The target is a nucleoid-associated protein from the PVC group.

Target sequence: MANMLEQVKQAMQMRKEAKRLQAEVEKITFEYTNAGISCVARGDFSILSIKITPEALKEVAAGKPERFETMLHTVVNAALKGVRKQTQEAMSKLMKDSGMAGMFGGLG

Starting nanobody, numbered sequentially like the target: EVQLVESGGGLVQAGGSLRLSCAASGSTADLFAEGWYRQAPGKQRVVVASISGDGSTKYSNSVKGRFTISRDNAKNTVYLQMNSLKPEDTAVYYCWLLGLGAQFYWGQGTQVTVSS

All structures and binding outcomes here are computed predictions rather than measurements.

## Variant 1: L98→Y

In the nanobody's CDR3, L98 rests against target L21 and M91. Once L98→Y is made, the predicted interaction is severely undermined, and the starting design remains the current lead. No reliable pose emerges. Tyrosine's hydroxyl may be unwelcome among these nonpolar side chains.

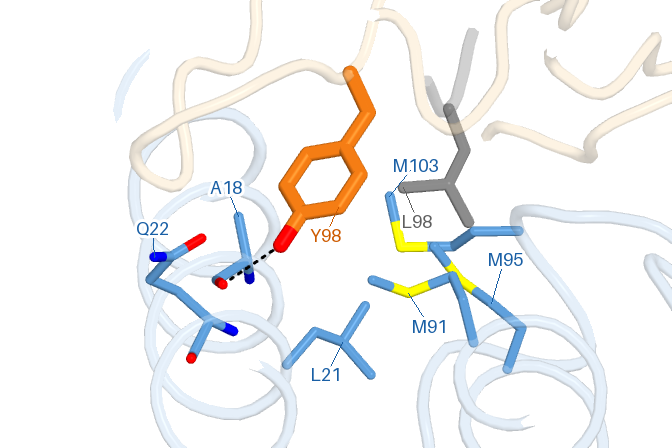
L98→Y near target L21, M91 and M103, with the old side chain gray, the new one orange and target residues blue. Only one of the repeated predictions is pictured each time, with dashes for its possible hydrogen bonds; the text counts only contacts that most of the models share.

## Variant 2: F32→H and L98→T

F32, in CDR1, lies against target M91, S92 and M95, while L98 meets target L21 and M91. If F32→H and L98→T were made, binding would probably be badly compromised. The binder cannot be placed with confidence. Both edits make a hydrophobic contact more polar, so either could be responsible.

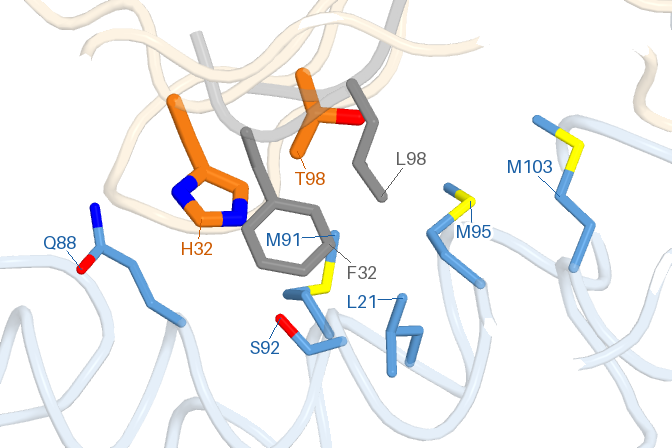
F32→H and L98→T near target L21, M91, S92 and M95.

## Variant 3: Q103→F

Q103, in CDR3, has no lasting contact with the target. On this prediction, Q103→F would make binding stronger, and the variant becomes the current lead. The new ring lies against target D44, probably adding contact surface where glutamine supplied little.

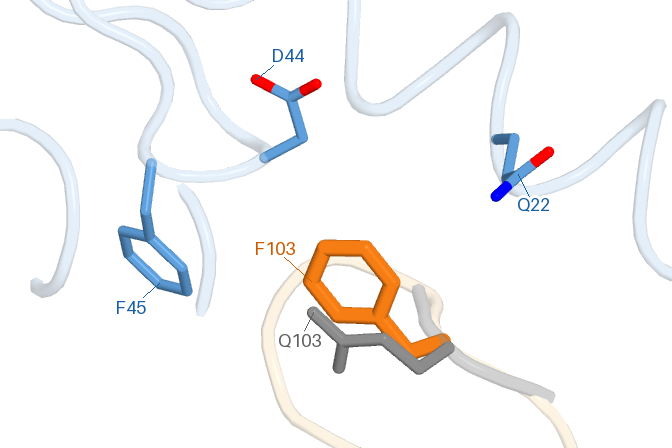
Q103→F near target Q22, D44 and F45.

## Variant 4: F32→K

This edit replaces the ring that covers target M91, S92 and M95. The predicted result of F32→K is much poorer binding, with no dependable pose. A flexible, charged lysine is probably a poor substitute for a flat, nonpolar face against two methionines.

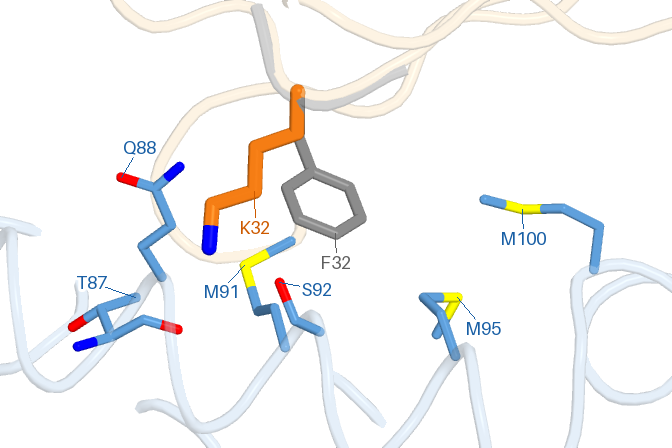
F32→K, overlaid on the earlier design's pose, near target M91, S92 and M95.

## Variant 5: F32→I and A102→V

F32 sits on the same methionine patch, and A102 in CDR3 touches target L21, Q22 and V25. With F32→I and A102→V, the binder's modelled hold loosens sharply, and no pose is trustworthy. Isoleucine may cover less than the ring does, or valine may crowd the target helix. The pair cannot separate these explanations.

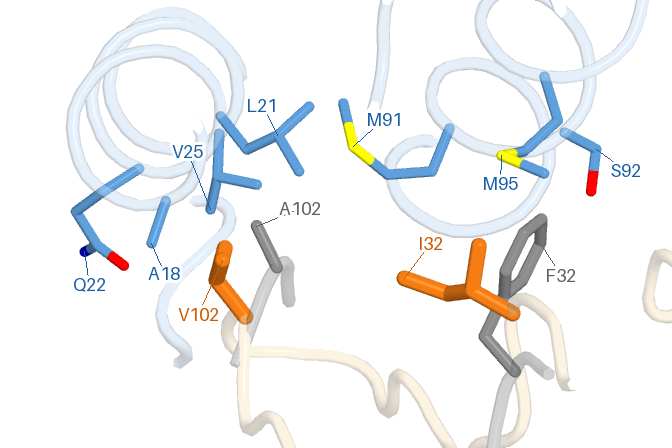
F32→I and A102→V near target L21, V25, M91 and M95.

## Variant 6: G99→L and A102→G

In CDR3, G99 only grazes target M91, while A102 sits against target L21, Q22 and V25. Together, G99→L and A102→G are expected to improve binding, and both join F103 in the current lead.

L99 still only grazes M91, and G102 lightly touches target L21, V25 and M91. The gains lie in the framework, where binder Y37 and Y94 now meet target Q10. A reshaped loop may let the nanobody settle differently, though neither edit can be credited alone.

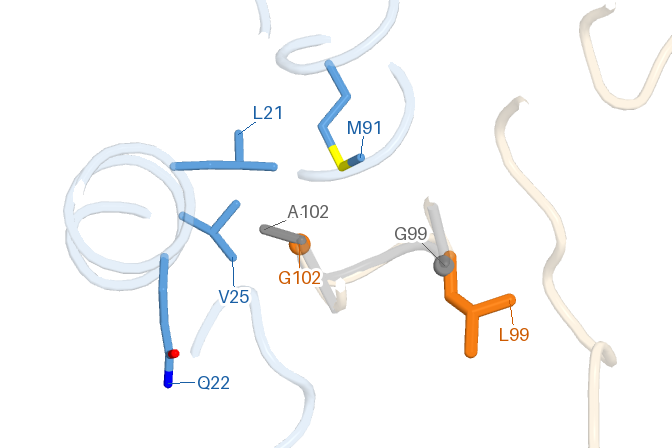
G99→L and A102→G near target L21, Q22, V25 and M91.

## Variant 7: A29→F and L99→N

A29, in CDR1, makes no steady target contact, and L99 brushes target M91. Once A29→F and L99→N are made, the computed interaction is greatly weakened. Neither position gains a contact, but the pose shifts. Binder R45 hydrogen-bonds to the backbone of target Q10, while binder V47 and L98 lose target M100 and M103, respectively. The effect is probably indirect.

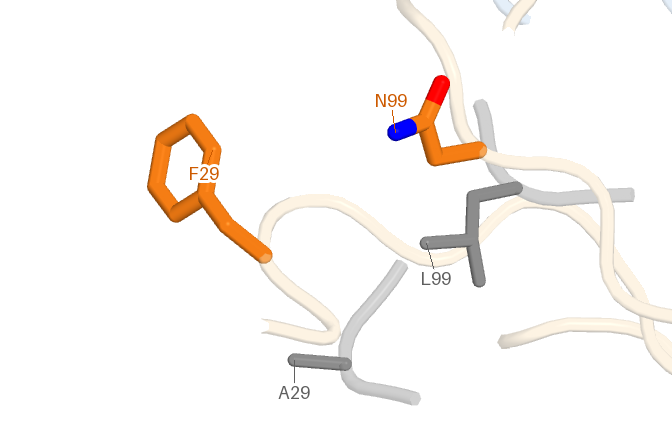
A29→F and L99→N, with no target residue close enough to be drawn.

## Variant 8: G101→N

G101, in CDR3, lightly touches target V25, G43, D44, F45, T87 and M91. If G101→N were made, binding would probably suffer heavily. N101 presses against D44 and F45, but binder Y37 loses its hydrogen bond to target Q10, and binder V47 leaves target M100. A side chain in this confined spot may lever the framework away.

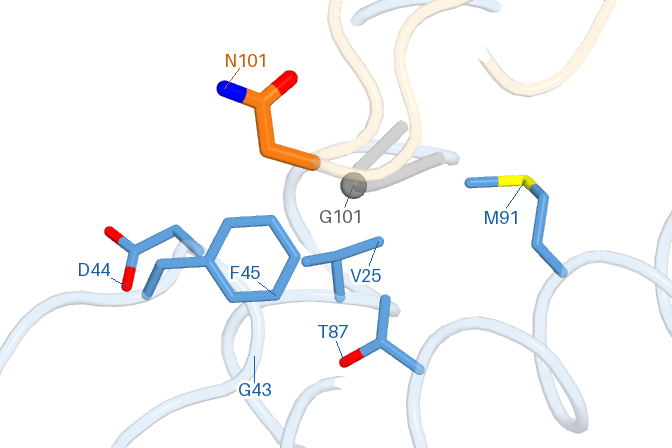
G101→N among target V25, G43, D44, F45, T87 and M91.

## Variant 9: D30→N

D30, in CDR1, forms a salt bridge with target R84. On this prediction, D30→N would make binding about the same, so the current lead keeps D30. N30 hydrogen-bonds to R84 instead, which suggests that a neutral polar partner is enough.

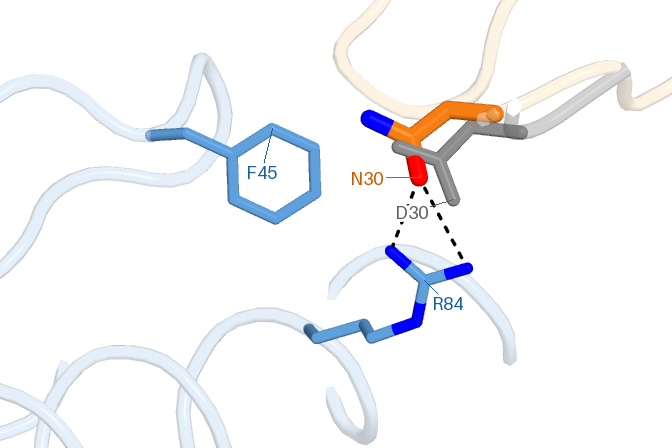
D30→N near target F45 and R84.

## Variant 10: L99→I and G102→D

L99 skims target M91, and G102 skims target L21, V25 and M91. The forecast for L99→I with G102→D is far poorer binding, and no convincing pose is found. Aspartate would bring a charge into nonpolar surroundings, a plausible cause, although the branching of isoleucine could also disturb the loop.

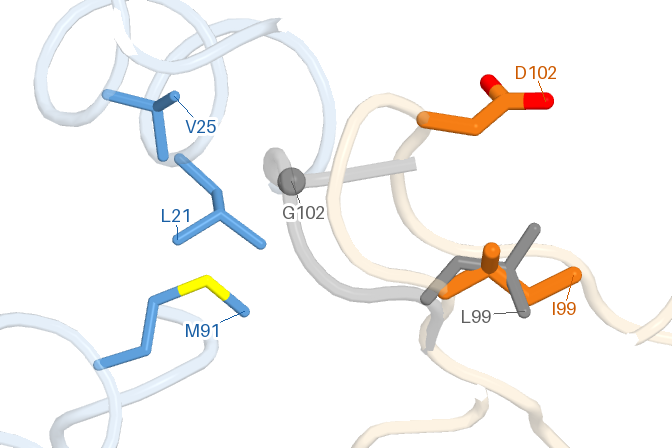
L99→I and G102→D, overlaid on the earlier design's pose, near target L21, V25 and M91.

## Variant 11: D30→E and G101→V

D30 pairs with target R84, and G101 lies close to the target's G43–F45 loop. With D30→E and G101→V, the predicted hold loosens greatly. E30 keeps the salt bridge and reaches F45. V101 presses on target D44 and F45, while binder F103 moves from D44 to target Q22. The resemblance to variant 8 suggests crowding at 101, though the edits are not separated.

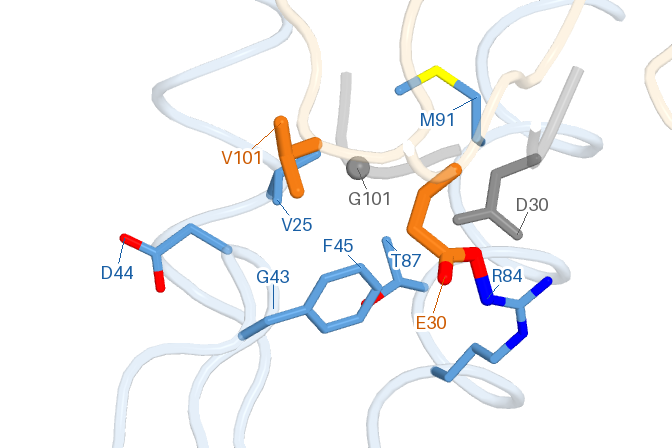
D30→E and G101→V near target D44, F45 and R84.

## Variant 12: L98→W

In the current lead, L98 contacts target L21, M91 and M103. L98→W is expected to leave binding essentially as is, and is not kept. W98 retains L21 and M91 and trades M103 for target L94, while contacts elsewhere are both gained and lost. Since this large ring fits, bulk alone is unlikely to explain the tyrosine result in variant 1.

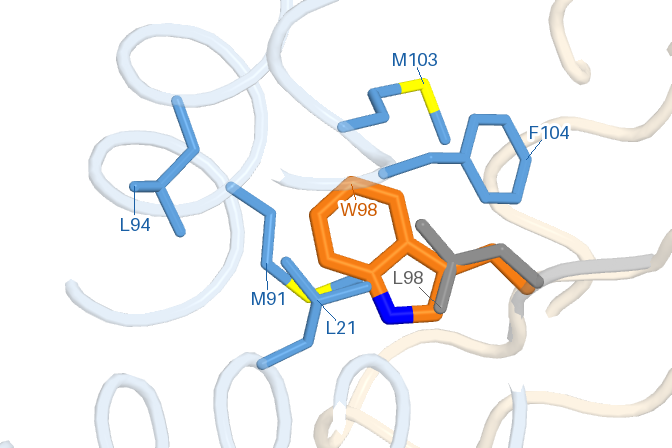
L98→W near target L21, M91, L94 and M103.

## Variant 13: E34→M and G101→N

E34, in CDR1, has no regular target partner, and G101 borders the target's G43–F45 loop. Once E34→M and G101→N are made, the modelled interaction is strongly undermined. M34 finds no partner either. N101 again meets target D44 and F45, and the framework again loses contacts with target Q10 and M100. Asparagine alone did much the same, so it is the likely cause.

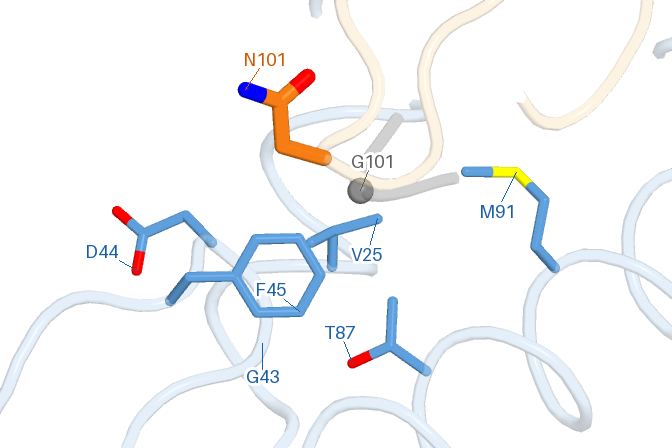
G101→N near target V25, D44, F45 and T87.

## Variant 14: D30→S and L100→I

D30 pairs with target R84, and L100 in CDR3 nestles against target F45, R84, T87 and Q88. If D30→S and L100→I were made, binding would probably be little affected, and the current lead stands. S30 hydrogen-bonds to R84, and I100 keeps the same neighbors as leucine, so both roles appear preserved.

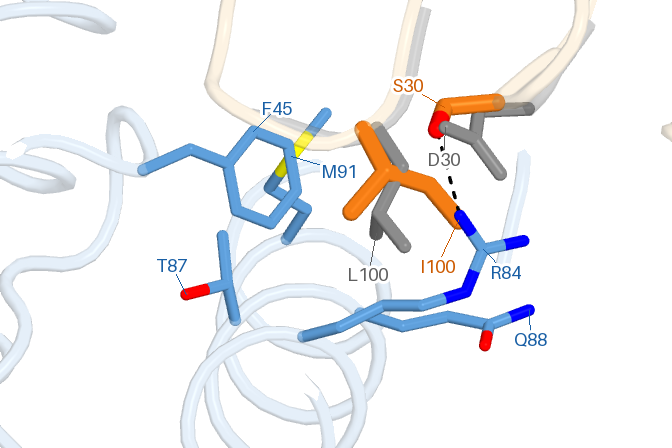
D30→S and L100→I near target F45, R84, T87 and Q88.

## Variant 15: L98→Y and L99→Y

L98 lies against target L21, M91 and M103, and L99 just reaches M91. On this prediction, L98→Y with L99→Y would make binding much weaker. Y98 keeps the methionines but loses L21, and Y99 adds no contact. This fits a poor tolerance for the hydroxyl at 98, although Y99 may contribute.

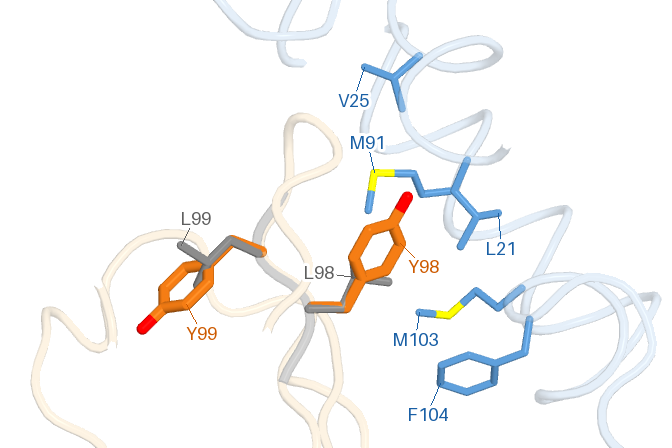
L98→Y and L99→Y near target L21, V25, M91 and M103.

## Variant 16: D30→E and F103→E

D30 pairs with target R84, and binder F103 rests on target D44. The computed result of D30→E with F103→E is poorer binding. E30 keeps the salt bridge, but E103 leaves D44 and only brushes target Q22, and framework contacts with target Q10 and M100 are lost. Removing the ring and placing a negative charge near D44 is the likelier cause, though it is not isolated.

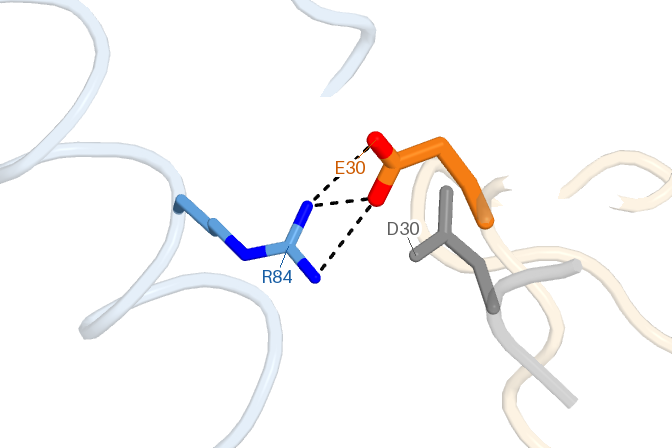
D30→E beside target R84.

## The final design and its target

The best design is variant 6, which carries G99→L, A102→G and Q103→F. It is predicted to bind far better than the start, and its modelled interface is moderately confident.

Final sequence: EVQLVESGGGLVQAGGSLRLSCAASGSTADLFAEGWYRQAPGKQRVVVASISGDGSTKYSNSVKGRFTISRDNAKNTVYLQMNSLKPEDTAVYYCWLLLLGGFFYWGQGTQVTVSS

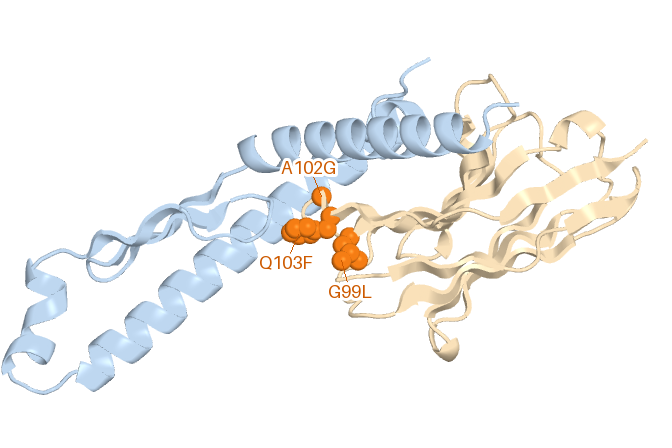
The final complex, with the target pale blue, the binder pale orange and the changed side chains as orange spheres.

The predictions favor nonpolar cover for the target's methionine-rich helices. That means phenylalanine at binder position 32 against M91 and M95, and leucine or tryptophan at 98 against L21 and M91. Leucine or isoleucine at 100 suits target F45 and T87, and phenylalanine at 103 suits target D44. Position 30 can meet target R84 with aspartate or a small neutral hydrogen-bonding residue. Glycine is favored at 101, as is the pairing of L99 with G102.

Binder Y37, R45, V47, Y94, W96, F104 and W106 complete the interface around target Q10, M14, R15, A18, M100 and F104, but their preferences are untested.

The predictions most clearly argue against lysine at 32, tyrosine at 98 and added bulk at 101. With less certainty, because the edits came in pairs, they also disfavor other replacements for F32, side chains larger than alanine at 102 and a negative charge at 103.